Designing an antibody Fv against a DUF7662 domain

Long charged side chains sit beside hydrophobic ones on this helical site, so a binder has to cover nonpolar surface while finding partners for the charges it buries. The target is a DUF7662 domain-containing protein from Eubacteriales. All structures and binding effects described here are computed estimates that only experiments could confirm.

Target: MGMPKGDKYIGLTRFLEKSNEDKLTLSFAQIESLIGDSLPLSAKVHRAFWSNTKTHSVAYGWMNANYRTIDVDLGNELITFKKS

Starting design: VH: EVQLQESGPSLVKPSQTLSLTCSVTGDSSALNVWSWIRKFPGNKLEYMGYIRYLGRTFYHPSLKSRISITRDTSKNQHYLQLSSVTTEDTATYYCANDIKPYWGEGTLVTVSA VL: DIVLTQSPATLSVTPGDSVSLSCRASQSIKKSLHWYQQKSHESPRLLIKYAFIQMSGIPSRFSGSGSGTDFTLSINSVETEDFGMYFCQQVKGKLDTFGGGTKLEIK

Predicted complex (target, then binder):
Amino acid sequence: MGMPKGDKYIGLTRFLEKSNEDKLTLSFAQIESLIGDSLPLSAKVHRAFWSNTKTHSVAYGWMNANYRTIDVDLGNELITFKKS
Amino acid sequence: EVQLQESGPSLVKPSQTLSLTCSVTGDSSALNVWSWIRKFPGNKLEYMGYIRYLGRTFYHPSLKSRISITRDTSKNQHYLQLSSVTTEDTATYYCANDIKPYWGEGTLVTVSA
Amino acid sequence: DIVLTQSPATLSVTPGDSVSLSCRASQSIKKSLHWYQQKSHESPRLLIKYAFIQMSGIPSRFSGSGSGTDFTLSINSVETEDFGMYFCQQVKGKLDTFGGGTKLEIK
Repeated sequence: MGMPKGDKYIGLTRFLEKSNEDKLTLSFAQIESLIGDSLPLSAKVHRAFWSNTKTHSVAYGWMNANYRTIDVDLGNELITFKKS
Repeated sequence: EVQLQESGPSLVKPSQTLSLTCSVTGDSSALNVWSWIRKFPGNKLEYMGYIRYLGRTFYHPSLKSRISITRDTSKNQHYLQLSSVTTEDTATYYCANDIKPYWGEGTLVTVSA
Repeated sequence: DIVLTQSPATLSVTPGDSVSLSCRASQSIKKSLHWYQQKSHESPRLLIKYAFIQMSGIPSRFSGSGSGTDFTLSINSVETEDFGMYFCQQVKGKLDTFGGGTKLEIK
């Protein structure tokens, strides 16, 4: 009955499900706008936060839409998603 | 507070183009999916299509020959055009934000000779 | 197209009754289903997103369950303000579809 994994990230899922692109790049600010909430500090400093594993609640945001992360650019604050 | 308001003619003659405007206030996000949905007499709902933040569109296959969804980001407006209408296009038309989501108030469009 | 079949078409109840509304998808949509209430002359009001996530401001008597093809909206102890139409919407992929609706009316 608790909140499901990935609830915070549903806005990202919905956006990606509506995508026609095989690949797209989003900034941290764009992802925050889609989810209506801030990303945690670990998202901004640790590449592993963006790993394609359902042990991380954020990963439901893109994996539920059949995308995976293929590039993590912490310096420019960009994440690239590719349709699985 | 976000508000979506549909506007346009409430009566359109058959064979003409139905043109509607969705005006958005209170939402400054550029990264959205803006859709049009219509409700027919008898409460049947149809998802018509959408336009995304980079201007990419998707249209319901049954409408793709007649529908156009466009936008003017400087006015925070999106537009629906549906050409060659018949009486079967009589419906309440809603614009919506798919992401949050939000729906507009809806506007009834009657197609009648 | 993913077809959603809602049942029953009409549900007549007395305030205080508990009810369940069904939405069945023609293929698995996992949890990609929203529930809406629509009262006369109003816009649809989102109650439950992604099968079971209750929206802020929605009374706790509304809950959702299900996954895959079978989904349920439950209303525990119906109140007079709850009468109206209820729709399910599938949100998997690009083309959304809606169920035909269930009318909840006073007996």

Numbering is sequential along each chain. Binder residues are marked VH or VL, and unmarked residues are the target's. The starting Fv surrounds the helix bearing R14, F15 and K18 and reaches the loops at either end. Each mutant is made from the running best and compared with it.

1. Problem: How does VH Y50W + VL Y50W, in CDR-H2 and CDR-L2, fare against the starting design? Solution: It comes out behind in the prediction. VH Y50 lies against K18 and hydrogen-bonds to its backbone, while VL Y50 touches I10. The mutant cannot be placed reliably, so its contacts are unknown. Tryptophan is bulkier and lacks the hydroxyl, but either substitution could be responsible.

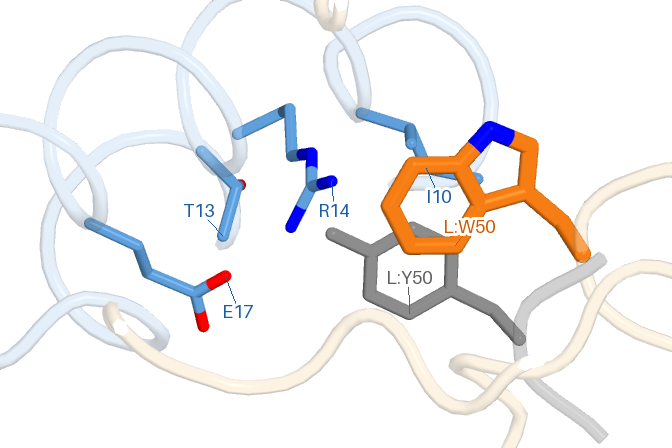
VL Y50W near I10, R14 and E17, with the old side chain gray, the new one orange and target residues blue. These views use one predicted model apiece and draw its polar contacts as dashes; the discussion ignores those that don't recur across predictions.

2. Problem: What does VH R56S do in CDR-H2? Solution: The mutant comes out ahead in the prediction and becomes the running best. Arginine's salt bridge with E21 is lost, and serine only grazes N20. Elsewhere, VL K94 settles against K18. An ion pair that must compete with water can be worth little, which may be why a small neutral residue serves here.

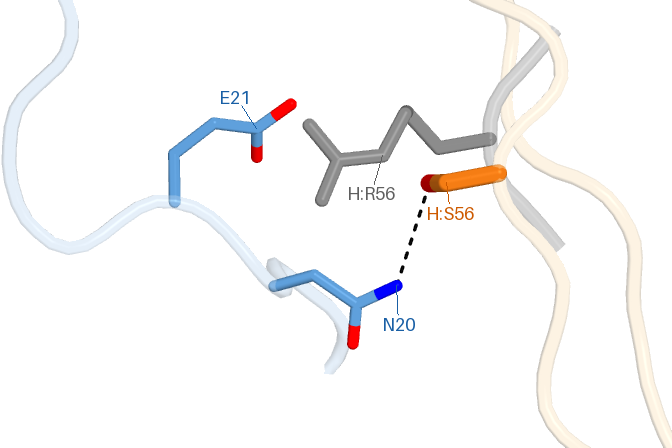
VH R56S beside N20 and E21.

3. Problem: What follows from VH D98E + VL K94Y, one in each CDR3? Solution: The prediction puts this mutant far behind. VH D98 forms salt bridges with R14 and K18, while VL K94 hydrogen-bonds to N20 and, through its backbone, to K18. No dependable binding arrangement emerges for the mutant. A longer acid or a bulky ring might disturb this polar network, but their effects cannot be separated.

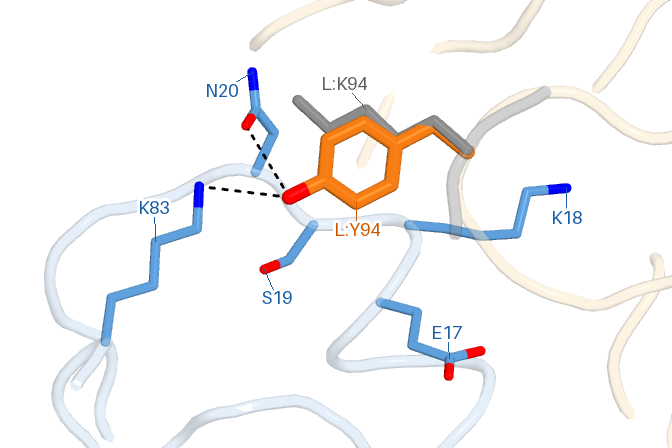
VL K94Y with K18, N20 and K83.

4. Problem: How does VH L31V + VL K31R, one in each CDR1, compare? Solution: Ahead in the prediction, it takes over as the running best. Valine keeps leucine's contacts with the patch formed by F15, Q30 and L34, and nearby VH V33 now reaches F15. VL K31 has no lasting contact, whereas arginine forms a salt bridge with D7. Closer packing, the new ion pair or both may account for the gain.

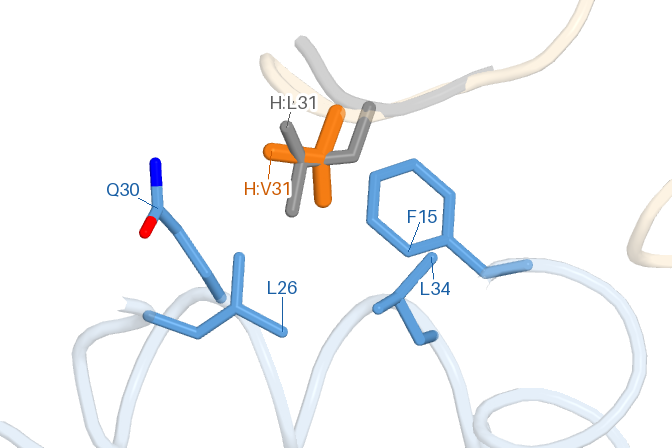
VH L31V with F15, Q30 and L34.

5. Problem: What is the effect of VH R52M in CDR-H2? Solution: This mutant comes out ahead in the prediction and is carried forward. Arginine bridges to E21 and hydrogen-bonds to the backbone of F15 and K18. Methionine gives up these bonds but keeps the close contact with F15, K18 and S19. It plausibly covers the same surface without the cost of burying a positive charge beside K18.

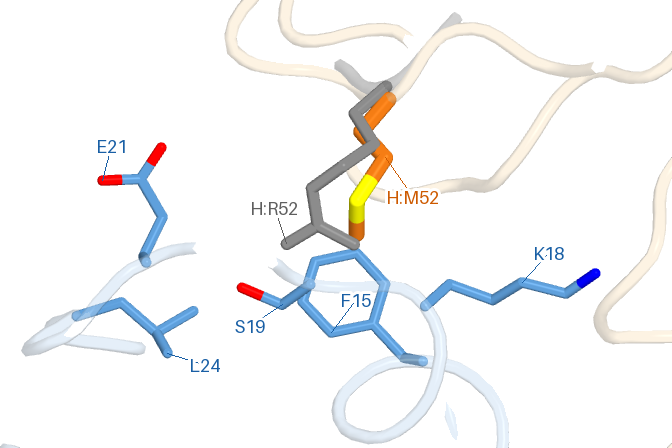
VH R52M among F15, K18, S19 and E21.

6. Problem: How does VH V33L fare in CDR-H1? Solution: Leucine leaves the design behind in the prediction. Valine touches both F15 and K18, but leucine keeps only K18. A new backbone hydrogen bond from VH T57 to N20 is not enough to compensate. The space seems to suit valine's compact shape better than a longer hydrophobic side chain.

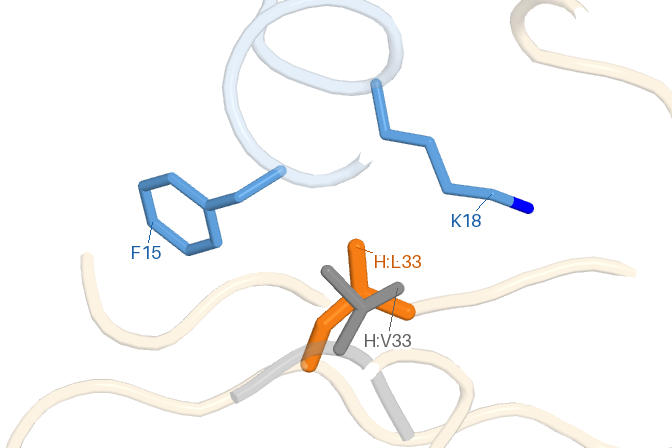
VH V33L next to F15 and K18.

7. Problem: Where does VH V33I + VL K94R land? Solution: It comes out behind in the prediction. Isoleucine retains valine's contacts with F15 and K18. Arginine rests against K18 and N20 without lysine's hydrogen bonds, though it also avoids the like charge of K83. The lost bonds are a possible cause, but isoleucine's extra bulk could matter too.

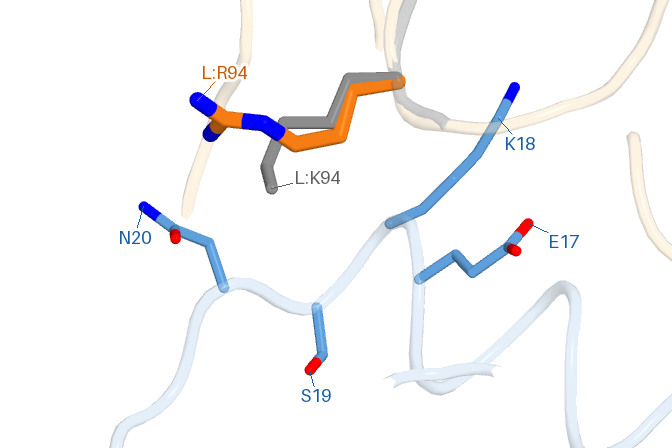
VL K94R near K18 and N20.

8. Problem: What happens with VH V33E alone? Solution: The mutant falls far behind in the prediction. Glutamate forms a salt bridge with K18 but loses F15, and the binding arrangement shifts. VH V31 leaves F15, Q30 and L34, while VH N32 meets F15 and VH Y53 reaches T25 and L26. A charge at this hydrophobic spot apparently costs much more than its ion pair returns.

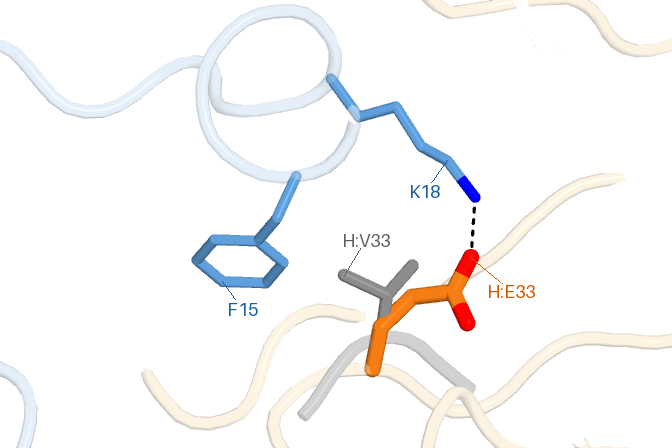
VH V33E with F15 and K18, the old binder laid onto the new pose.

9. Problem: How does VH D98E + VL K94R compare? Solution: In the prediction, the pair comes out behind. Glutamate still bridges to R14 and K18, but its nonpolar contact moves from R14 to K18. Arginine keeps the backbone bond to K18 and loses the hydrogen bond to N20, and VL G93 loses its backbone bond to E17. Preserving charge evidently need not preserve geometry, though neither substitution can be blamed individually.

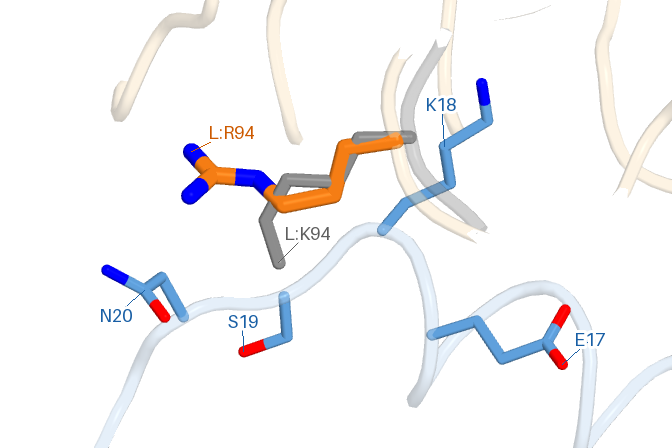
VL K94R alongside E17, K18 and N20.

10. Problem: What does VL Y50L do in CDR-L2? Solution: It comes out level in the prediction, so the running best stays. Leucine keeps tyrosine's contact with I10 and adds D7. Elsewhere VH I99 meets G11, VL I53 meets D7, and VL K94 bonds to the backbone of E17, all without a clear net gain. The aromatic ring appears dispensable here.

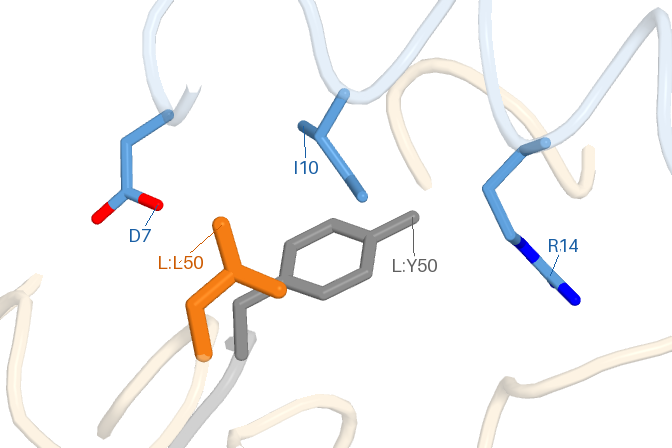
VL Y50L with D7, I10 and R14.

11. Problem: What results from VH D98E + VL F52T, in CDR-H3 and CDR-L2? Solution: The combination is behind in the prediction. Glutamate again keeps the salt bridges while leaning on K18 instead of R14. Threonine loses phenylalanine's contact with P4, and VL G93 gains a backbone bond to K18. Every mutant containing VH D98E has trailed, which casts suspicion on the longer acid without isolating it.

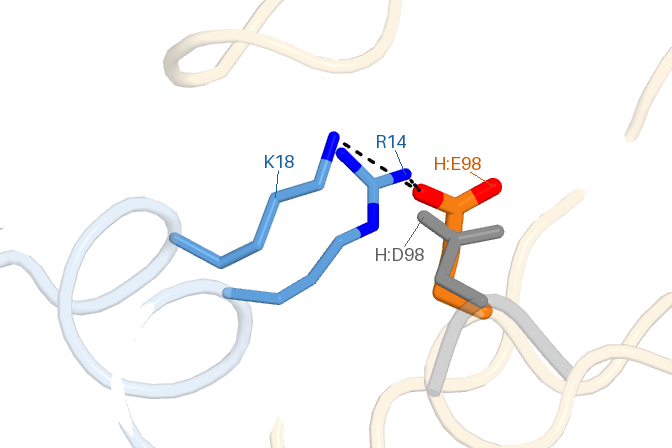
VH D98E with R14 and K18.

12. Problem: How does VH Y50D fare in CDR-H2? Solution: Aspartate comes out behind in the prediction. It forms a salt bridge with K18, replacing tyrosine's cover of that residue and hydrogen bond to its backbone. K18 already pairs with VH D98 and VL D96, so another acid probably offers less than the ring and hydroxyl do.

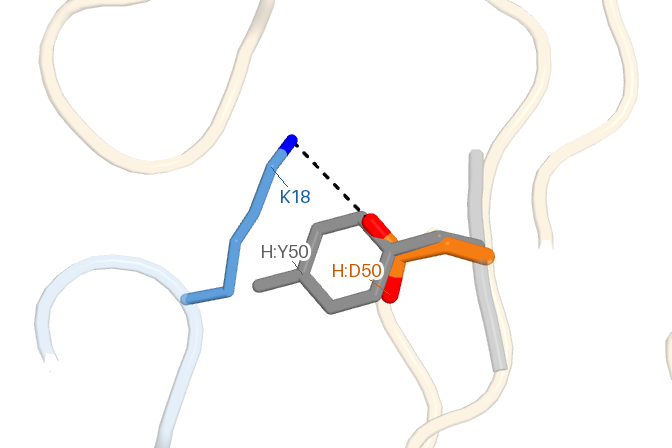
VH Y50D beside K18.

13. Problem: What is the effect of reversing a CDR-L3 charge with VL K92E? Solution: The prediction shows a tie, and the substitution is not kept. Lysine only brushes E17, and glutamate puts a like charge near it. The expected repulsion has no clear cost, perhaps because water screens these side chains.

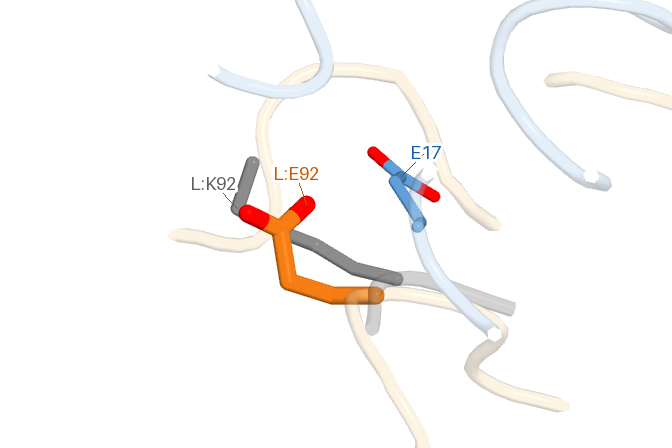
VL K92E near E17.

14. Problem: What does VH D98Y do in CDR-H3? Solution: It puts the design behind in the prediction. Tyrosine lies against R14, F15 and K18 and hydrogen-bonds to the backbone of G11 and F15, but aspartate's salt bridges are gone. VH I99 also loses R14 and F15, and VH Y47 loses its hydrogen bond to K18. Despite new contacts farther out, the ring seems to displace its neighbours while removing a counter-charge.

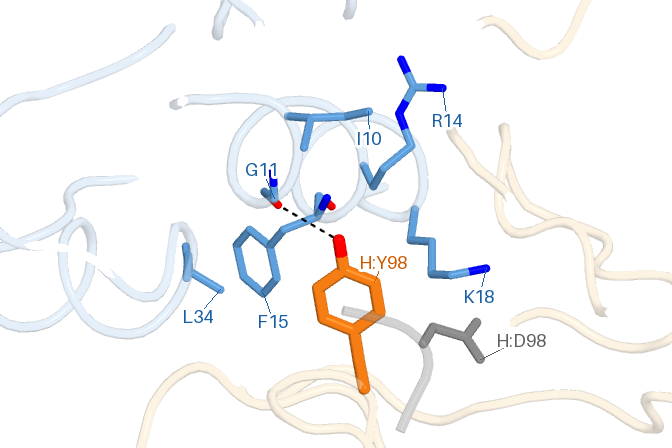
VH D98Y among G11, R14, F15 and K18.

15. Problem: How does VL I53N + VL D96N, in CDR-L2 and CDR-L3, compare? Solution: This mutant comes out behind in the prediction. VL N53 loses isoleucine's contact with M3. VL N96 only hydrogen-bonds to K18, where aspartate forms salt bridges with R14 and K18. Losing the negative charge is a likely cause, though the lost hydrophobic contact may contribute.

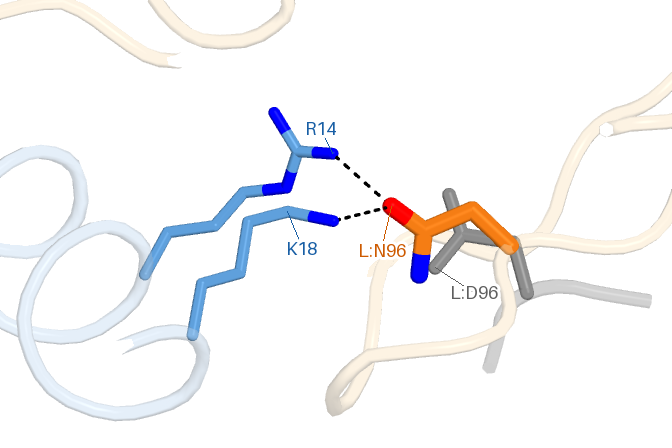
VL D96N with R14 and K18.

16. Problem: What follows from VL F52G in CDR-L2? Solution: The mutant is about even in the prediction and is not adopted. Glycine gives up phenylalanine's contact with P4, which therefore seems to contribute little. By inference, VH D98E is the likelier liability in mutant 11, although threonine is never tested alone.

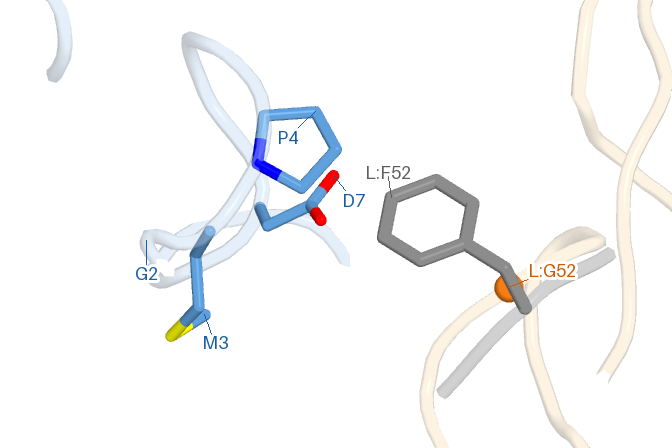
VL F52G near M3, P4 and D7.

The overall best is mutant 5, carrying VH L31V + VH R52M + VH R56S + VL K31R. It comes out far ahead of the starting design in the prediction, with a confidently modelled interface. The salt bridge from VL R31 to D7 does not persist in this model, so its value is uncertain.

Final design: VH: EVQLQESGPSLVKPSQTLSLTCSVTGDSSAVNVWSWIRKFPGNKLEYMGYIMYLGSTFYHPSLKSRISITRDTSKNQHYLQLSSVTTEDTATYYCANDIKPYWGEGTLVTVSA VL: DIVLTQSPATLSVTPGDSVSLSCRASQSIKRSLHWYQQKSHESPRLLIKYAFIQMSGIPSRFSGSGSGTDFTLSINSVETEDFGMYFCQQVKGKLDTFGGGTKLEIK

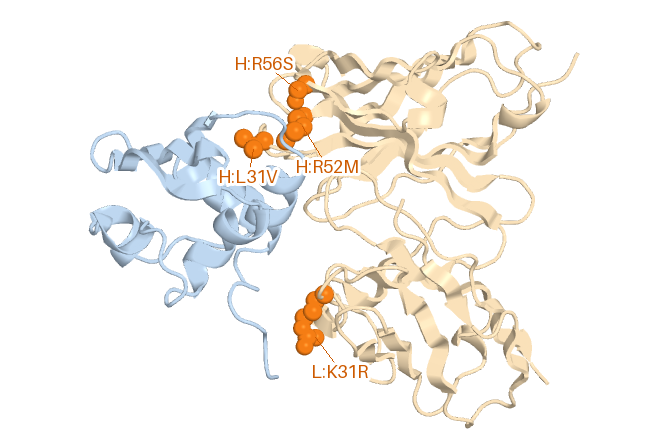
The whole final complex, with the target pale blue, the binder pale orange and side chains that differ from the start as orange spheres.

The predictions favor a binder centred on R14, F15 and K18. For the charges of R14 and K18, they favor short acids at VH D98 and VL D96. K18 is further held by the tyrosines VH Y47 and VH Y50 and by VL K94, which also bonds to N20. Around F15 and L34 they favor well-fitted hydrophobic side chains: compact VH V31 and VH V33 and flexible VH M52, alongside the retained VH Y53 and VH I99. Small, neutral VH S56 is preferred to an arginine reaching for E21. VL positions 50, 52 and 92 tolerate some change.

The predictions disfavor extra acids aimed at K18 from VH positions 33 and 50, leucine at VH position 33, and tyrosine in place of VH D98. On the weaker evidence of paired substitutions, they also argue against lengthening VH D98, neutralizing VL D96, replacing VL K94 or putting tryptophan at position 50 of both chains.